# Side-chain preferences of a minibinder for a Cellulomonadaceae PH domain-containing protein

The target is a PH domain-containing protein from Cellulomonadaceae.

Target sequence: MTARTVSELVLADEAGVWAIRAASETVFFVDLEARFLLRQAGPTSSRGPGDERWVPLMSVSGLFAGDSGVIRVGDRHAYLFDWNRAGAEFGFWVQRLVTAIDYVEAEELATLPALPQGDPL

Starting binder sequence: LKEYLEKIKNGKAKLIDIYTIERKYAIYTVYVYKDKDSEKLYFVVVRENKKTGEISMYVYVVLLENSNMPKEELRRIIEFLIELLLDKLDERLN

Folding the sequences together gives this model.
């Protein structure tokens, strides 16, 4: 059983939840079906709005490559997100240099916060 | 929004740059503030609609992981983020 890793993640072409890792303990998770972003801050990282909960992901841009919709090992990325879920405000996270892009398997996925439910049931 | 404006008013964020950028439908003035106590930046965007003259203001937060970087790198990142932000504002408002 081989862990799925890629050096380049084309958001429109992929599915599932992916962990975008850098040189710190902070991890960015992207859910490509739901179009949600989760920043799980490491112990030494500054806390930001929307941390540790899924927020709508509006776009991802590569700072060195200059394009959008692709996350690459060896680049830094700006994540544009809607931190109040009503679309009224958005913010940016600029991640450290990406060192790994890993598919999140079911066991790890279960350890993450649940996705927000849009259904008021 | 109100929370970040309070930080600017109270002097807890320092103005580090101002950009004026003319786009097809609007003129934008972007005030860039750096939070004194964290790795945050605040972009205060003043938008003038070219057709109507209407003025509006928007405030955005940027969490910049690893703020220990050369000034030239920071400037390039800020300029990149401003272009991205203004692209999204143009898309949203037009």
């Amino acid at each position: 059983m081989t862990a799925r890793t890629v050096s380049e993640l084309v958001l429109a072409d992929e599915a599932g939840v992916w962990a975008i890792r850098a040189a710190s303990e902070t991890v960015f998770f992207v859910d490509l079906e739901a179009r949600f972003l989760l920043r799980q801050a490491g112990p030494t990282s500054s806390r930001g709005p929307g941390d540790e909960r899924w927020v709508p992901l509006m776009s991802v841009s590569g700072l060195f490559a200059g394009d959008s919709g692709v996350i690459r090992v060896g680049d830094r990325h700006a994540y544009l997100f809607d931190w109040n879920r009503a679309g009224a405000e958005f913010g940016f996270w600029v991640q450290r240099l990406v060192t790994a892009i890993d598919y999140v398997e079911a066991e790890e996925l279960a350890t993450l916060p649940a996705l927000p439910q849009g259904d008021p049931l | 929004l109100k929370e970040y404006l309070e930080k600017i008013k109270n002097g807890k964020a320092k103005l580090i740059d101002i950009y004026t950028i003319e786009r097809k439908y609007a003129i934008y003035t972007v005030y860039v503030y750096k939070d004194k106590d964290s790795e945050k930046l605040y972009f205060v965007v003043v938008r003038e609609n070219k057709k109507t003259g209407e003025i509006s203001m928007y405030v955005y937060v940027v969490l910049l992981e690893n703020s220990n970087m050369p000034k030239e790198e920071l400037r390039r990142i800020i300029e990149f983020l401003i272009e991205l932000l203004l692209d999204k504002l143009d898309e949203r408002l037009n």

All structures and binding effects described here come from calculation rather than experiment.

## The fourth strand and second helix

The first design combines Leu64Tyr, at the end of the binder's fourth strand, with Glu65Tyr in the following loop, and predicted affinity falls. Originally, both residues touch target Val94, and Glu65 also forms a salt bridge with target Arg39. Tyrosine cannot supply that charge, but the variant has no reliable pose, so the cause is uncertain. The starting sequence remains the template, the best design so far and the basis for the next.

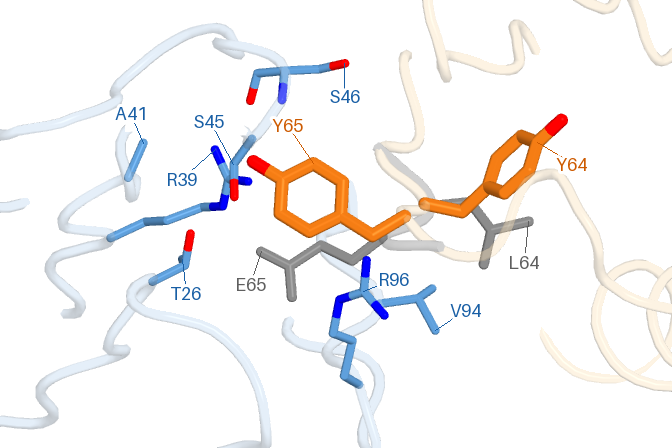
Leu64Tyr and Glu65Tyr are overlaid on the earlier pose, with old side chains in gray, new ones in orange and target residues, including Arg39, Val94 and Arg96, in blue. The close-ups each come from a single predicted structure, whose polar contacts are dashed; the discussion ignores those that don't recur across predictions.

Tyr60Asn, in the fourth strand, is predicted to improve binding. Tyrosine rests against target Phe90, whereas asparagine hydrogen-bonds to that residue's backbone, suggesting that a small polar group suits this strand edge. Binder Leu1 and Leu89 also gain contacts with target Glu89 and Ala88, respectively. Asn60 enters the template.

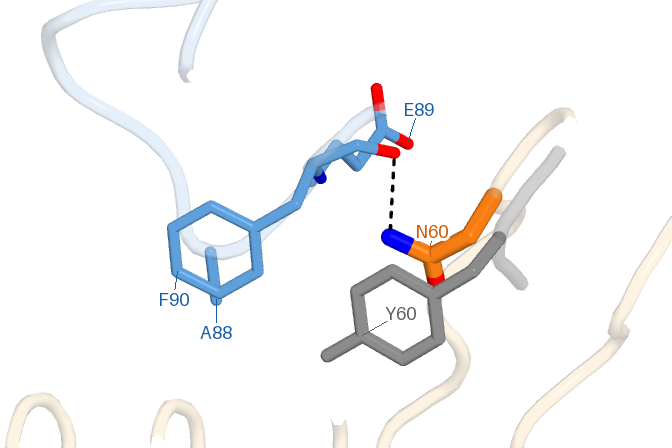
Tyr60Asn is shown with target Ala88, Glu89 and Phe90.

With Leu81Tyr, in the second helix, predicted affinity decreases sharply. Leucine lies against target Phe92 and Val94, and a longer, hydroxyl-bearing ring may fit that hydrophobic site poorly. The variant cannot be placed with confidence, and Leu81 stays.

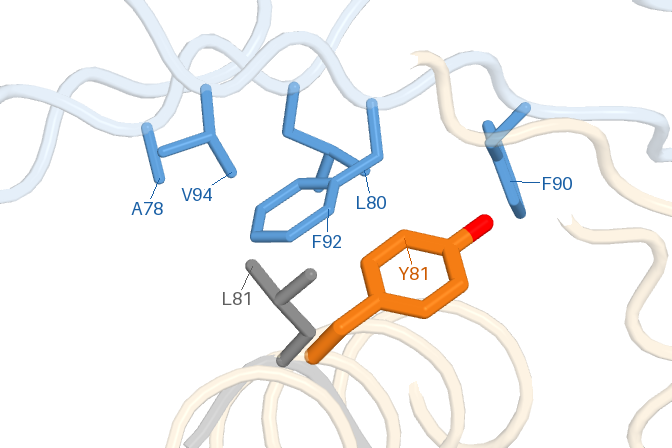
Leu81Tyr is shown among target Leu80, Phe90, Phe92 and Val94.

Pairing Glu65Arg with Leu81Met is strongly disfavored by the calculation. No dependable pose emerges. Arginine would put a positive charge where glutamate pairs with target Arg39, while methionine might fit target Phe92 and Val94 less snugly than leucine. Either could be responsible, and neither is kept.

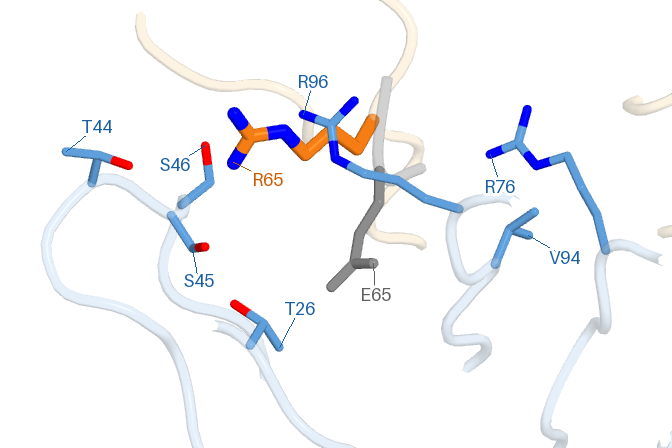
Glu65Arg is overlaid on the earlier pose near target Arg76, Val94 and Arg96.

## The amino terminus and interface margins

Predicted affinity rises when Leu1Pro, at the amino terminus, accompanies Asn66Gly, in the loop after the fourth strand. Leu1 contacts target Trp83 and Glu89, and Asn66 contacts target Arg96, but their replacements only graze these partners. The contacts do not explain the gain, although proline and glycine could both alter backbone preferences. Both mutations are carried forward.

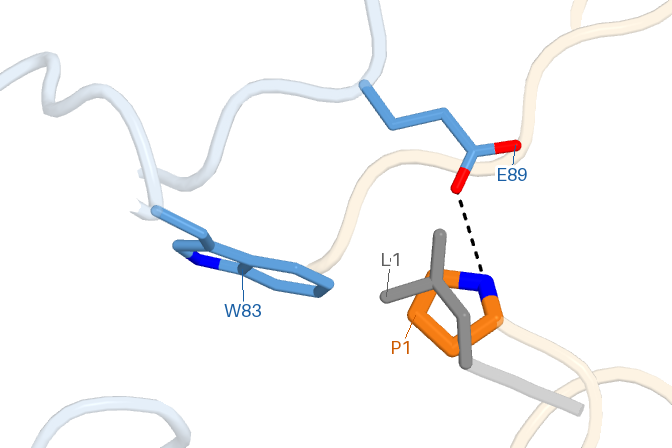
Leu1Pro is shown beside target Trp83 and Glu89.

The modelled interface improves with Lys40Met, in the third strand. Lysine scarcely reaches target Arg47 and Gly48, whereas methionine settles against target Pro49. An uncharged, hydrophobic chain plausibly suits the proline ring and avoids placing a positive charge near the arginine. Elsewhere, binder Val61 gains a backbone hydrogen bond with target Phe90, and binder Glu39 and Leu84 meet target Ser46 and Ser61, respectively. Met40 joins the template.

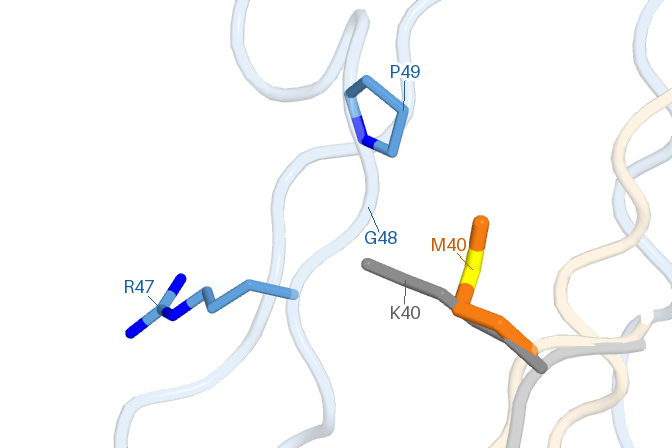
Lys40Met is shown with target Arg47, Gly48 and Pro49.

Gly66Asp and Met69Ile, both in the loop after the fourth strand, are together predicted to impair binding. Old and new residues alike make only glancing contact around target Arg76 and Arg96, and binder Glu65 even gains a contact with target Gln95. The loss may therefore reflect loop conformation, since the contacts offer no clear cause. The template is unchanged.

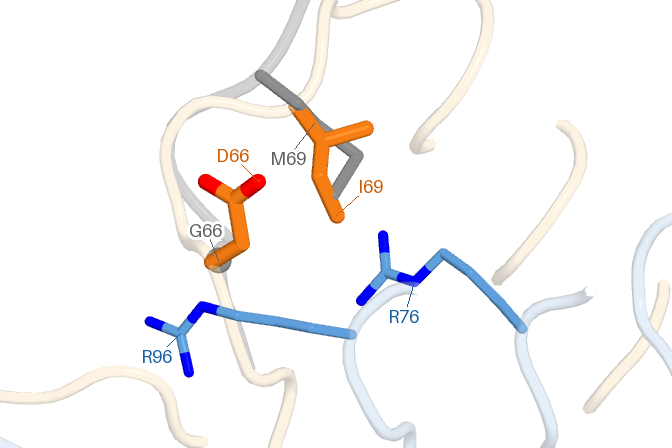
Gly66Asp and Met69Ile are shown near target Arg76 and Arg96.

Glu73Asp, in the second helix, leaves predicted affinity about the same. Neither acidic side chain engages the target consistently, so shortening it appears to matter little, even though binder Leu93 loses its contact with target Ala88. Glu73 is retained.

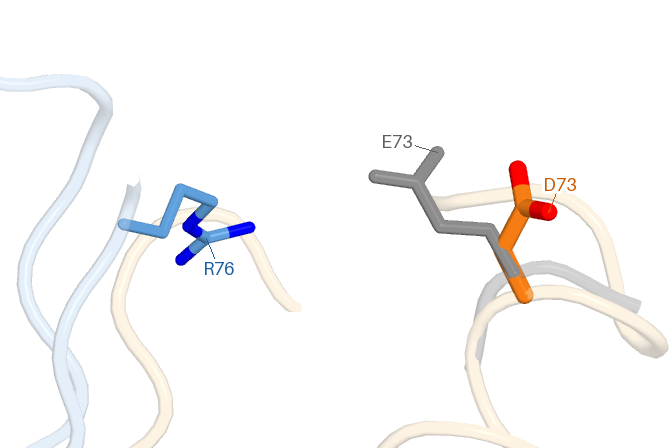
Glu73Asp is shown with target Arg76.

## The helices and the loop after the fourth strand

Combining Glu65Gln in the loop with Phe80Val in the second helix makes the modelled interface deteriorate markedly. Glutamine preserves the hydrogen bonds from its backbone to target Arg76 and Val94, but loses the salt bridge to target Arg39, the contact with Phe28 and the hydrogen bond to the Arg96 backbone. Phenylalanine spans target Ser61, Gly62 and Leu63, of which valine reaches only Leu63. Binder Glu39 also parts from target Ser46. Lost charge pairing and reduced packing could both contribute, and the pair is dropped.

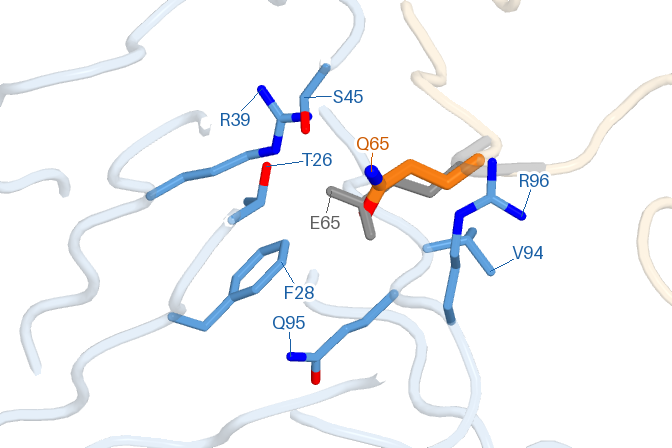
Glu65Gln is shown among target Phe28, Arg39, Val94 and Arg96.

The calculation is largely indifferent to Tyr4Leu, in the first helix. Tyrosine touches target Pro49, while leucine finds no lasting partner. A new salt bridge between binder Glu39 and target Arg96 may compensate, or the tyrosine contact may simply be worth little. The template keeps Tyr4.

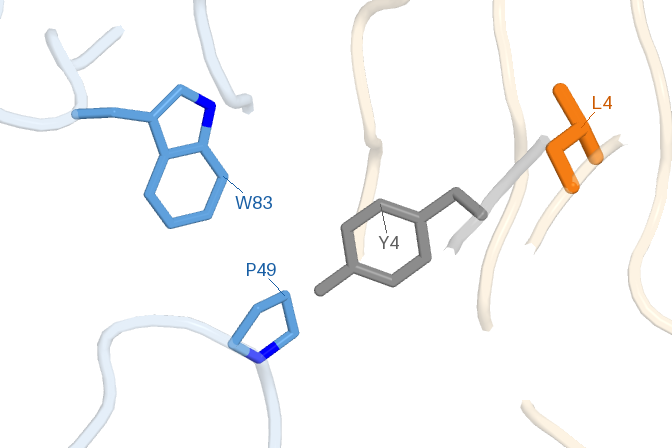
Tyr4Leu is shown near target Pro49 and Trp83.

For Met40Gln in the third strand together with Leu84Pro in the second helix, predicted affinity falls steeply. Glutamine largely gives up methionine's contact with target Pro49, and proline only brushes target Ser61 and Phe92, against which leucine sits. Proline also lacks the amide hydrogen needed for regular helical bonding and may distort the helix. New contacts elsewhere, including binder Lys88 with target Met58, do not make up the difference, and neither mutation is adopted.

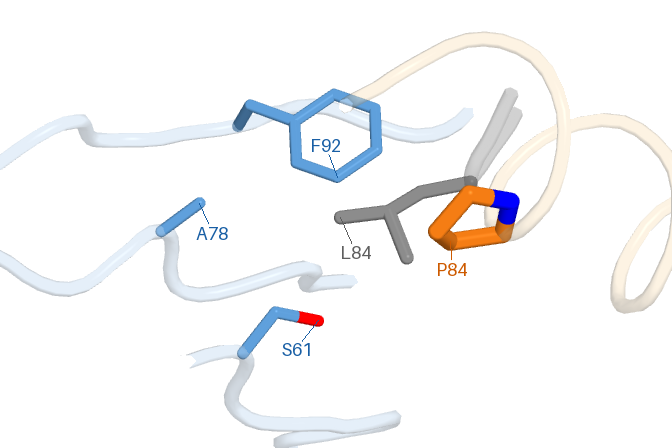
Leu84Pro is shown with target Ser61, Ala78 and Phe92.

The design carrying Leu84Ile and Arg92Val, both in the second helix, is favored by the calculation. Isoleucine keeps leucine's contact with target Phe92 but not with Ser61. Valine remains against target Phe90 while giving up arginine's hydrogen bond to the backbone of target Gly87, and binder Lys88 gains a contact with target Met58. Compact hydrophobic side chains may suit this aromatic surface, although neither mutation can be credited alone. Both pass into the template.

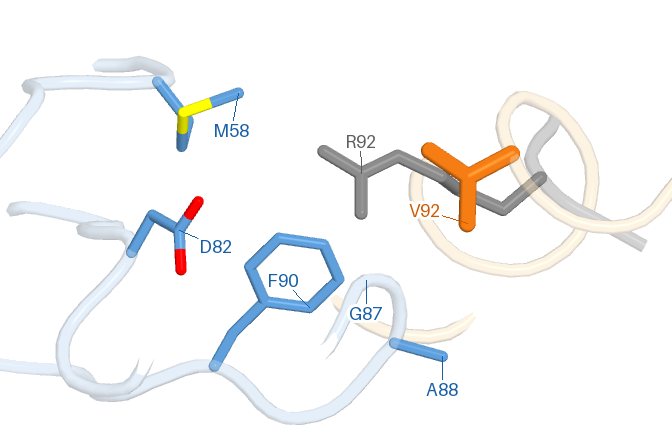
Arg92Val is shown near target Met58, Gly87, Ala88 and Phe90.

## The paired strand and its neighboring helix

Predicted affinity hardly changes with Val59Leu in the fourth strand and Phe80Lys in the second helix. Residue 59 keeps its backbone hydrogen bond to target Glu89. Phenylalanine covers target Ser61, Gly62, Leu63 and Gly66, whereas lysine only skims Leu63. This tolerance suggests that the ring is dispensable and that Glu65Gln contributes substantially to the earlier loss alongside Phe80Val, though valine and lysine need not behave alike. The template stands.

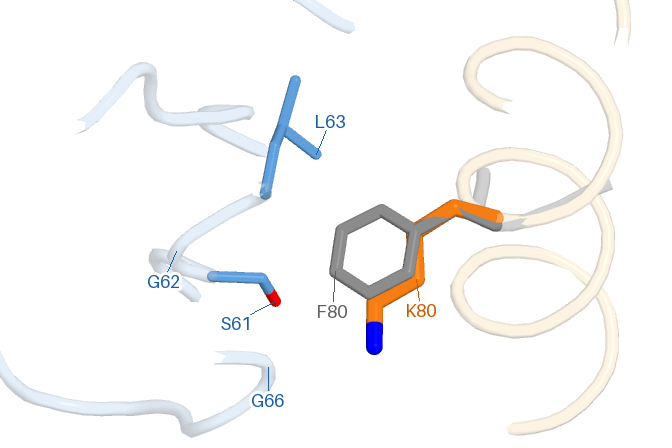
Phe80Lys is shown with target Ser61, Gly62, Leu63 and Gly66.

Val59Thr alone is essentially neutral in the calculation. Like valine, threonine bonds to target Glu89 through its backbone, which probably explains why a more polar side chain makes little difference. Val59 remains.

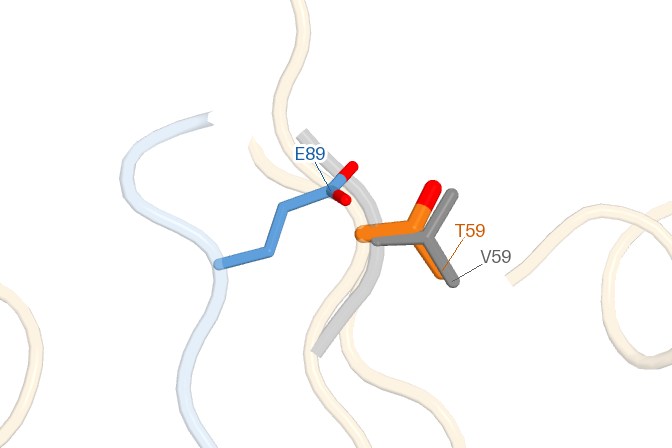
Val59Thr is shown beside target Glu89.

When Val59Leu is paired with Lys88Ala, in the second helix, predicted binding stays about level. Here residue 59 loses its hydrogen bond and only lightly touches target Glu89 and Phe90. Lysine extends across target Met58, Leu80 and Phe90, while alanine retains Phe90 alone. The long side chain thus seems unnecessary in this combination, but neither mutation is carried forward.

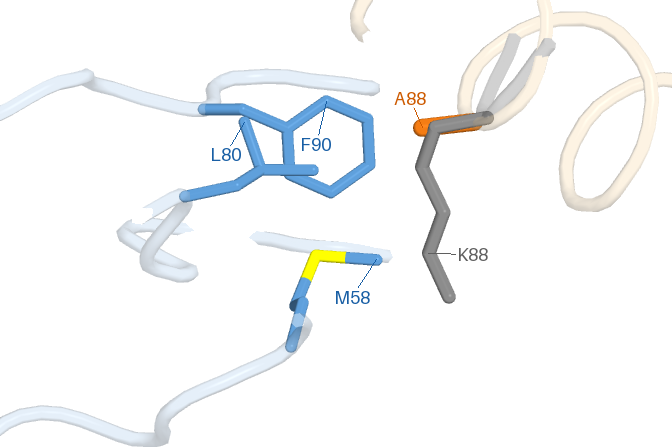
Lys88Ala is shown with target Met58, Leu80 and Phe90.

Leu63Trp with Leu64Phe, in the fourth strand, decreases predicted affinity. Tryptophan preserves the backbone hydrogen bonds with target Phe92 and Val94 and the contact with Trp93, but exchanges target Arg39 for Pro49, Phe81 and Trp83. Phenylalanine, like leucine, rests on target Val94. Meanwhile, binder Glu39 loses its hydrogen bond and packing with target Ser46, and binder Val59 loses its bond to target Glu89. The larger rings may gain local contact at the expense of the surrounding fit, and both leucines stay.

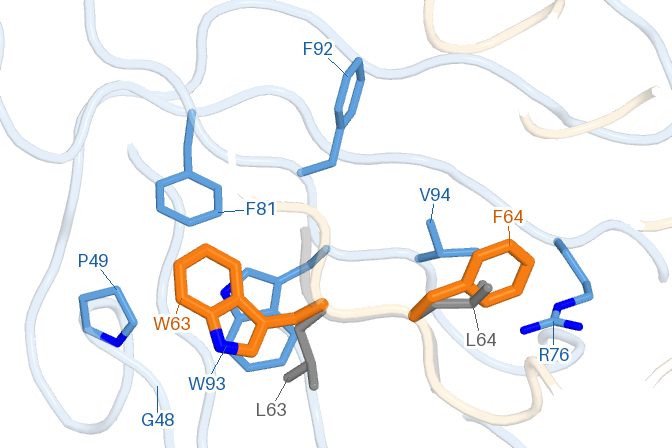
Leu63Trp and Leu64Phe are shown among target Pro49, Phe81, Trp93 and Val94.

## The first helix

Tyr4Phe has little effect on predicted affinity. In the current template, tyrosine leans on target Trp83. Phenylalanine makes no persistent contact, and binder Pro1 also loses touch with that tryptophan, suggesting that these peripheral interactions contribute little. The mutation is not retained.

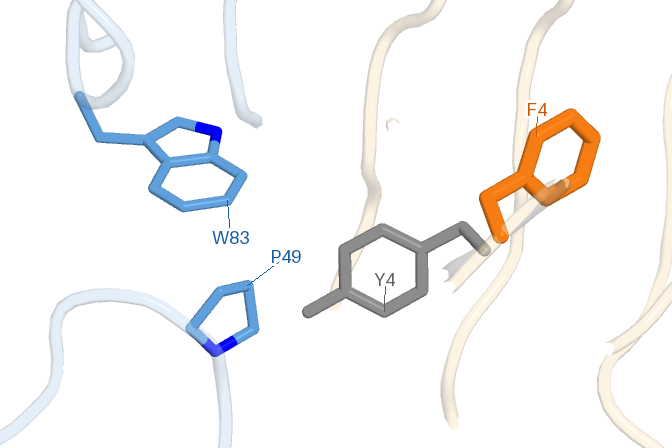
Tyr4Phe is shown near target Pro49 and Trp83.

Tyr4Thr is neither favored nor disfavored to any clear degree. The small polar side chain does not maintain tyrosine's contact with target Trp83, and binder Phe80 loses its contact with target Gly66. Similar outcomes for leucine, phenylalanine and threonine imply that position 4 is permissive. The template is left as it is.

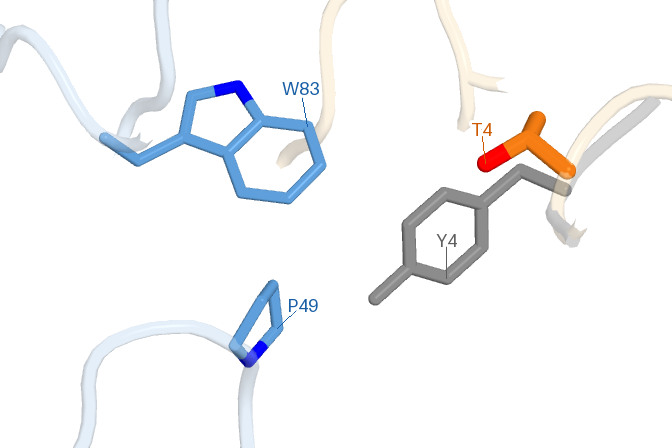
Tyr4Thr is shown with target Pro49 and Trp83.

## The interface as a whole

The best design carries Leu1Pro, Lys40Met, Tyr60Asn, Asn66Gly, Leu84Ile and Arg92Val. The calculation strongly favors it over the starting sequence, and its interface is modelled with confidence.

Final binder sequence: PKEYLEKIKNGKAKLIDIYTIERKYAIYTVYVYKDKDSEMLYFVVVRENKKTGEISMYVNVVLLEGSNMPKEELRRIIEFLIEILLDKLDEVLN

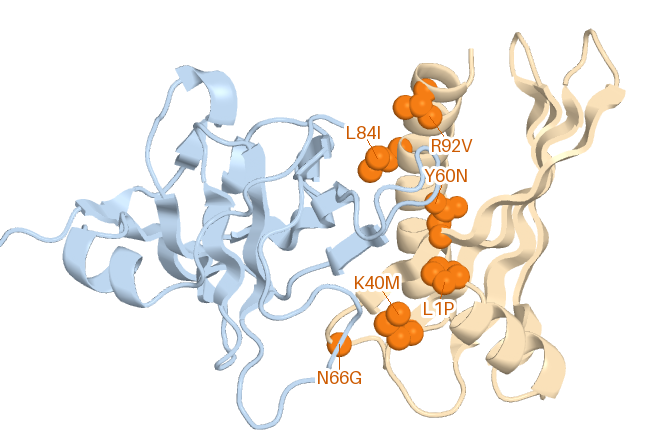
The whole final complex is shown with the target in pale blue, the binder in pale orange and side chains that differ from the start as orange spheres.

The predictions favor a binder whose fourth strand and following loop pair, through the backbones of Val61, Leu63 and Glu65, with target Phe90, Phe92 and Val94. Along this segment they prefer asparagine to tyrosine at position 60, and leucines to a pair of aromatic residues at 63 and 64. Glutamate appears important at 65, opposite target Arg39: every design replacing it is disfavored, although each also carries a second mutation.

Around this pairing, the predictions favor moderately sized hydrophobic side chains: binder Leu81 against target Phe92 and Val94, Met40 against target Pro49, and Ile84 and Val92, supported only as a pair, against target Phe92 and Phe90. Binder Pro1 and Gly66 are likewise favored together, for reasons the contacts leave open. Binder positions 4, 59 and 73 tolerate the substitutions tried, and lysine at 80 and alanine at 88 are each accepted alongside Leu59. The calculations argue against tyrosine at 81 and, less directly, against removing the negative charge at 65, combining Asp66 with Ile69, or combining Gln40 with a proline at 84 in the second helix.